Client: The target, a GIY-YIG domain-containing protein, presents a site where acidic and basic side chains lie among hydrophobic patches, beside an exposed strand edge. What chemistry should an antibody Fv bring to such a mixed surface?

Target sequence: MHCSFEIIFMYTLYILRCKDNSLYTGIAKDLEKRLEMHRAGTGSKYVRAKSPFAVVYTETCKDRSSASKRESAVKKLSKIEKETLIK

Starting Fv: VH: QVQLVQSGAEVKKPGSSVKVSCKASGYLSYLFRISWVRQAPGQGLEYLGIINLLTGYANYNEKFKGRVTITADKSTSTAYMELSSLRSEDTAVYYCARNVKEGKHVTISLAVWGQGTMVTVSS VL: DVVMTQSPLSLPVTLGQPASISCRSSQSVLHRDGRNLLYWFQQRPGQSPRRLIYEGSNRASGVPDRFSGSGSGTDFTLKISRVEAEDVGVYYCMQHLFFPPTFGQGTKLEIK

Predicted starting complex, target first:
Amino acid sequence: MHCSFEIIFMYTLYILRCKDNSLYTGIAKDLEKRLEMHRAGTGSKYVRAKSPFAVVYTETCKDRSSASKRESAVKKLSKIEKETLIK
Amino acid sequence: QVQLVQSGAEVKKPGSSVKVSCKASGYLSYLFRISWVRQAPGQGLEYLGIINLLTGYANYNEKFKGRVTITADKSTSTAYMELSSLRSEDTAVYYCARNVKEGKHVTISLAVWGQGTMVTVSS
Amino acid sequence: DVVMTQSPLSLPVTLGQPASISCRSSQSVLHRDGRNLLYWFQQRPGQSPRRLIYEGSNRASGVPDRFSGSGSGTDFTLKISRVEAEDVGVYYCMQHLFFPPTFGQGTKLEIK
Repeated sequence: MHCSFEIIFMYTLYILRCKDNSLYTGIAKDLEKRLEMHRAGTGSKYVRAKSPFAVVYTETCKDRSSASKRESAVKKLSKIEKETLIK
Repeated sequence: QVQLVQSGAEVKKPGSSVKVSCKASGYLSYLFRISWVRQAPGQGLEYLGIINLLTGYANYNEKFKGRVTITADKSTSTAYMELSSLRSEDTAVYYCARNVKEGKHVTISLAVWGQGTMVTVSS
Repeated sequence: DVVMTQSPLSLPVTLGQPASISCRSSQSVLHRDGRNLLYWFQQRPGQSPRRLIYEGSNRASGVPDRFSGSGSGTDFTLKISRVEAEDVGVYYCMQHLFFPPTFGQGTKLEIK
């Protein structure tokens, strides 16, 4: 095993538009893997029930703490505020 | 239409601190993230950190190890950068900047820049 | 930190002639989603920086089409097809795949 410094990837806050036009907010360290889980129906119960979906917004966050705080704040936004972020 | 307006120039003594403000204007500007970047005279650009105006949560370039503090006032859409224990090498223009959304992505792209604030540290 | 190296650092150009600026990163700045998180900025004398190119090759709004960006991974190029007097200034590349974002040293473009 080569002892190398692990590459520290930033987190992604993402928003999905689901088939019923609803929005799902989540965070991921590896967004592509998380999206594969959602497509396969193994991600979240909400997204599984409302597939298919499209990624309509991503936002890079330095770490999990900043991503989680942003996620909580975005979930509390009004529909108009969320749609403004996505536009 | 979005503008970033910074506070005026400052002259400081070594060992003191300075606080620069950056007010974001525009529709729902409290949703923005504001980055801070500095430029010493005749030198290149150096990233200091970023704050989310909505959450007040900041991330820092570790090079500044506790000397920089970035804060926000969500109600006025204003970010503040405070640099303490000033040294002559901290003499620089301090800029705030924000991203815009490109396609579906928001990154640390520094799309919009404030006018800059000259901070001079001299004895 | 990811080191960004620009070449040349000084670039005298005759009006109307092309200019080319290289930026190399110490690590790949290609995101897993296929985007190169590489940006070009122009700073005219006495002004704030202005973004020219985002994500390697996309022109920012209001940037003339004589500016183009190319490259991927670790090697990137900014080209100006025909240099105009207003293009005088310093050009910087920046990456933000890794935190903190880091800039190249700058390339000073002058009319000779």

Consultant: None of these binders has been made or assayed; structures and outcomes alike are computed. Numbering runs sequentially along each chain. Binder residues are marked heavy or light, and each variant is compared with the parent, the best design so far.

Client: Rate heavy R33Y as positive, negative, or null for affinity.

Consultant: Strongly negative, by prediction. This CDR-H1 arginine forms a salt bridge with target E59 and a hydrogen bond to the backbone of target T60. The variant yields no reliable pose, so I can only infer that tyrosine fails to replace those interactions. Arginine stays.

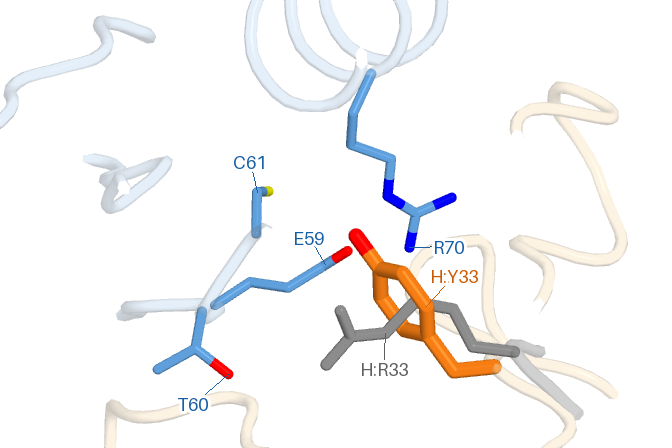
Heavy R33Y overlaid on the parent's pose, with the old side chain gray, the new one orange, and target E59, T60 and R70 blue. In every panel, a dashed line is a polar contact in that particular model; the discussion ignores those that don't recur across predictions.

Client: Would heavy N52S make the binder better?

Consultant: Yes, it is predicted to be far better, and becomes the parent. In CDR-H2, asparagine lies against target R70 and hydrogen-bonds to it, whereas serine only grazes it. That reduced contact does not explain the gain.

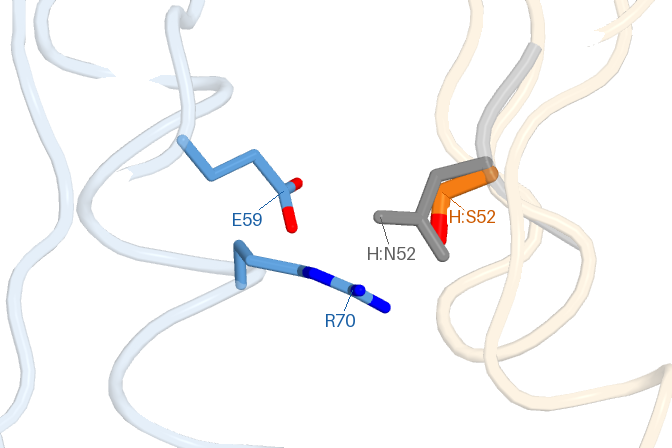
Heavy N52S beside target E59 and R70.

Client: Tell me whether heavy N59I improves affinity.

Consultant: No, predicted affinity drops sharply. The CDR-H2 asparagine rests against target K62, and the variant cannot be placed with confidence. A branched hydrocarbon may suit these polar surroundings poorly, so asparagine remains.

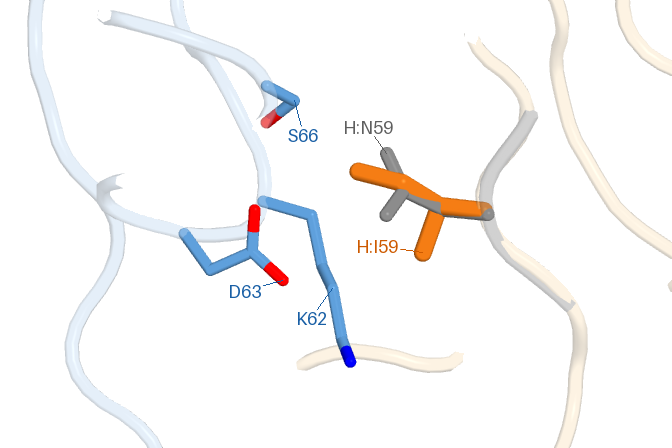
Heavy N59I overlaid on the parent's pose near target K62, D63 and S66.

Client: Summarise the binding consequence of light H96S.

Consultant: Enhanced binding in the model, so the swap carries forward. The CDR-L3 histidine only brushes target M10, and serine makes no lasting target contact. Elsewhere, heavy R33 now sits near target R70, bringing like charges together. Neither change accounts for the improvement.

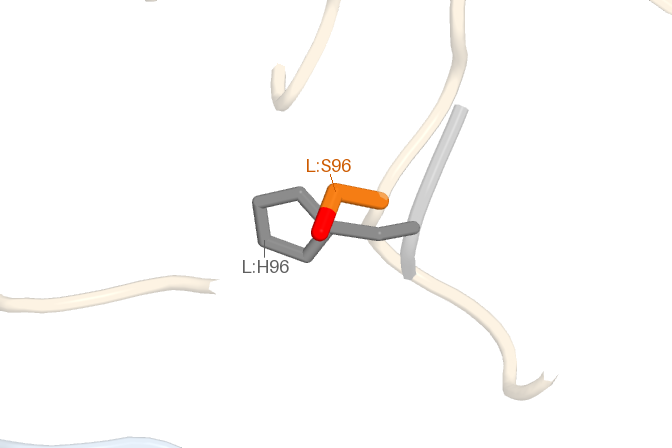
Light H96S, with no target residue near enough to draw.

Client: What is the net effect of light F98Y on this new parent?

Consultant: No net effect is predicted, and phenylalanine stays. The CDR-L3 ring lies against target I8 before the swap and target I7 after it, apparently trading one hydrophobic contact for a similar one.

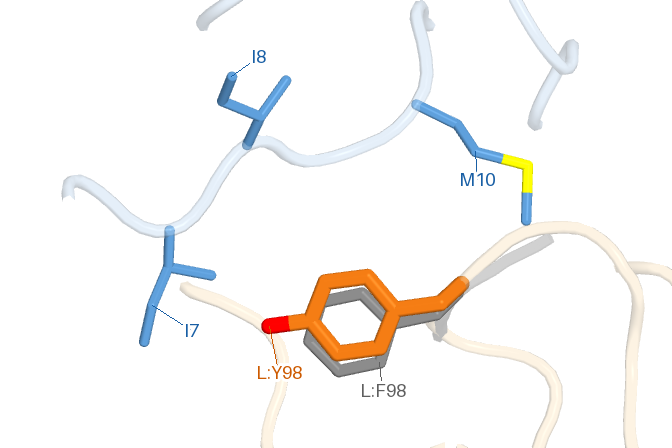
Light F98Y near target I7, I8 and M10.

Client: Is binding diminished in the light F99Q variant?

Consultant: Yes, computed binding is greatly diminished, so the parent stands. This CDR-L3 phenylalanine nestles against target M10 and K62, while glutamine only skims them and target I7. Heavy L31 also loses its backbone hydrogen bond to target R70 and its contact with target T84, and heavy R33 loses its bond to target T60. Firm contact here may help seat the whole Fv.

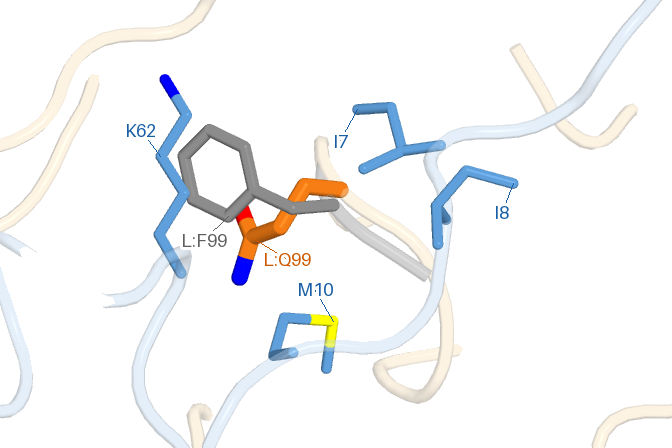
Light F99Q among target I7, I8, M10 and K62.

Client: How does heavy R33Y rate now that the parent carries both serines?

Consultant: Strongly negative again in the prediction, and set aside. Arginine still holds target E59 and T60, while the variant has no dependable pose. Any relief from removing a positive charge near target R70 seems too small to offset losing those partners.

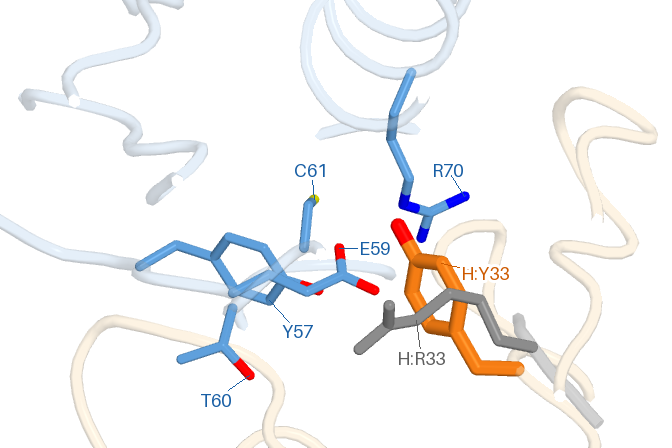
Heavy R33Y overlaid on the parent's pose beside target E59, T60 and R70.

Client: Would light F99Y make the binder better?

Consultant: Probably not; modelled binding looks unchanged, and the parent stays. Both rings lie against target M10 and K62, suggesting that the added hydroxyl is tolerated but contributes little.

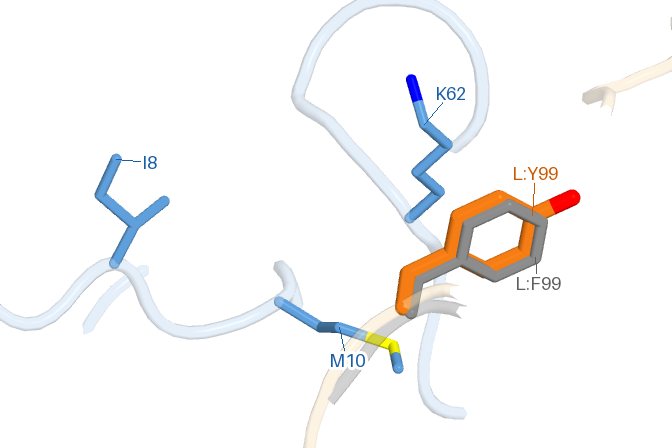
Light F99Y with target I8, M10 and K62.

Client: Does heavy Y30F improve affinity?

Consultant: No, computed affinity drops, so tyrosine is retained. In CDR-H1 it hydrogen-bonds to target E81. Phenylalanine, lacking the hydroxyl, scarcely reaches target E81 or L77, and heavy L31 loses its packing against target T84. The missing bond plausibly loosens this loop's hold on the helix.

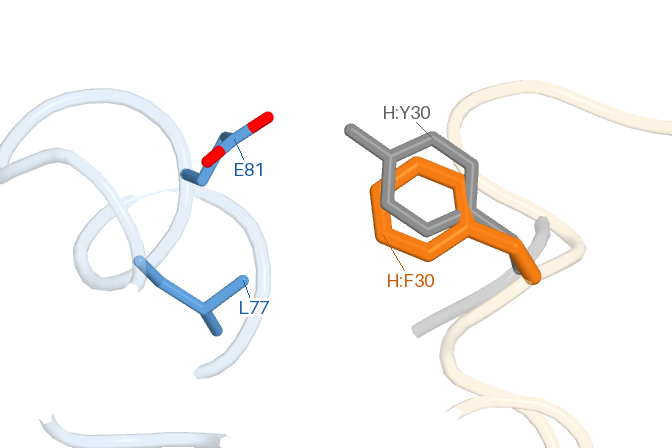
Heavy Y30F beside target L77 and E81.

Client: Sum up what light R32F does to binding.

Consultant: Reduced binding is predicted, and the swap is dropped. The CDR-L1 arginine makes a salt bridge with target D30, whereas phenylalanine merely grazes target E32. A nonpolar ring is probably a poor partner for this acidic patch.

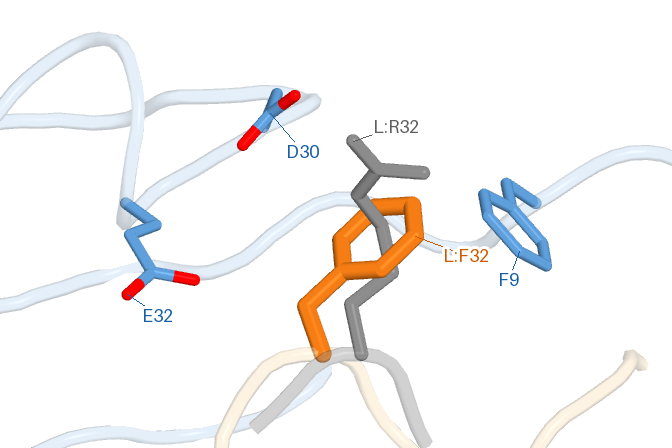
Light R32F near target F9, D30 and E32.

Client: What is the net effect of giving the parent heavy S52D?

Consultant: A net gain in predicted binding, making this the new parent. Serine in the outgoing parent hydrogen-bonds to target R70; aspartate lies against that arginine and forms a salt bridge. Heavy T55 also gains contact with target K69, and heavy K104 a hydrogen bond to the backbone of target V55. Aspartate is about the size of the original asparagine, so charge is the likelier explanation.

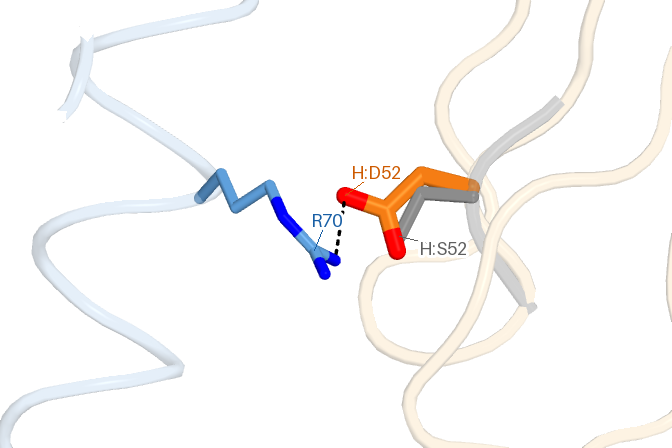
Heavy S52D beside target R70.

Client: Is binding diminished with light R32H?

Consultant: No, it is predicted to be undiminished, though no better, so arginine stays. Its packing and salt bridge with target D30 give way to a faint histidine contact. The bridge therefore looks dispensable in this parent. Histidine's polarity may suit the patch better than phenylalanine does, but those variants have different parents.

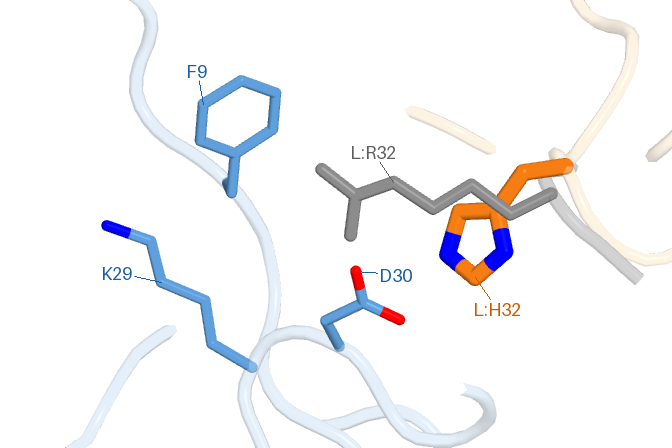
Light R32H with target F9, K29 and D30.

Client: Rate heavy Y30F on the parent carrying heavy D52.

Consultant: Null, by prediction, and not adopted. The hydrogen bond to target E81 again dwindles to a slight touch, and heavy L31 loses its packing against that glutamate. The added salt bridge may make the interface more forgiving, though the contacts do not establish that.

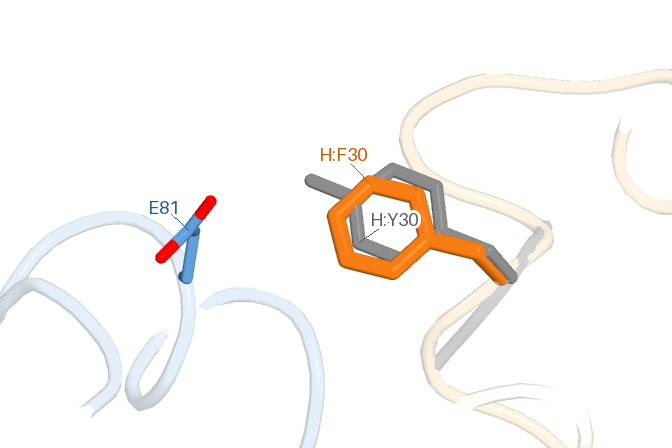
Heavy Y30F next to target E81.

Client: Would light F98N make a better binder?

Consultant: Probably not; computed binding looks unchanged, and the parent holds. Here phenylalanine only brushes target I8 and M10. Asparagine hydrogen-bonds to the backbone of target I8, but heavy K104 loses its bond to target V55 and its packing against target V56. These changes may cancel.

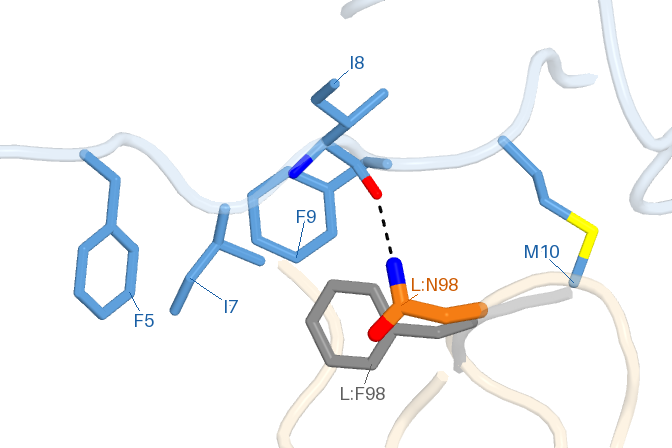
Light F98N among target I7, I8, F9 and M10.

Client: Tell me whether light F99D improves affinity.

Consultant: No, predicted affinity is steady, so phenylalanine remains. In place of the ring's packing against target M10 and K62, aspartate contacts target F9 and K62, forms a salt bridge with that lysine, and bonds backbone to backbone with target I7. Heavy Y60, heavy I108 and light D1 gain contacts, while heavy Y57, heavy K104 and light R32 lose some. Charge pairing may replace the ring in a way neutral glutamine cannot, although the parents differ.

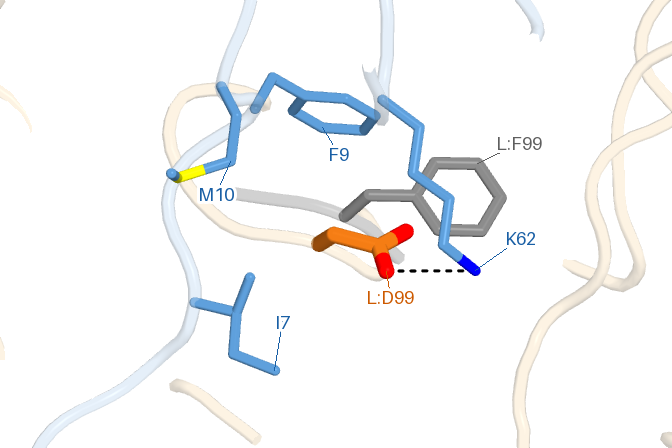
Light F99D with target I7, F9, M10 and K62.

Client: Which design ranks best overall?

Consultant: The one with heavy N52D, reached through serine, and light H96S. Its predicted binding is far better than the start's, and its interface is confidently modelled.

Final Fv: VH: QVQLVQSGAEVKKPGSSVKVSCKASGYLSYLFRISWVRQAPGQGLEYLGIIDLLTGYANYNEKFKGRVTITADKSTSTAYMELSSLRSEDTAVYYCARNVKEGKHVTISLAVWGQGTMVTVSS VL: DVVMTQSPLSLPVTLGQPASISCRSSQSVLHRDGRNLLYWFQQRPGQSPRRLIYEGSNRASGVPDRFSGSGSGTDFTLKISRVEAEDVGVYYCMQSLFFPPTFGQGTKLEIK

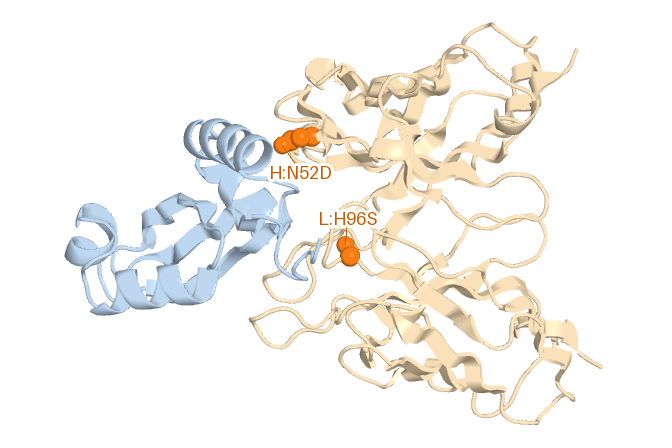
The final complex, with the target pale blue, the binder pale orange, and heavy D52 and light S96 as orange spheres.

Client: What does this target want from a binder?

Consultant: The predictions favor matched charges: heavy R33 facing target E59, and heavy D52 facing target R70. They prefer serine to histidine at light 96, for unclear reasons. Light 99 accepts an aromatic ring or aspartate against target K62, while light 98 tolerates both tyrosine and asparagine. Heavy Y30 is the safer partner for target E81, though its hydroxyl matters in only one parent, and arginine or histidine serves at light 32.

The modelled interface also rests on heavy Y27, L28, L31, L54 and Y57 covering the helices, and heavy K104 and V106 pairing with the strand backbone at target T58 and T60, although no variant probes them. The predictions argue against tyrosine at heavy 33, isoleucine replacing the polar asparagine at heavy 59, glutamine at light 99 and, less strongly, phenylalanine at light 32.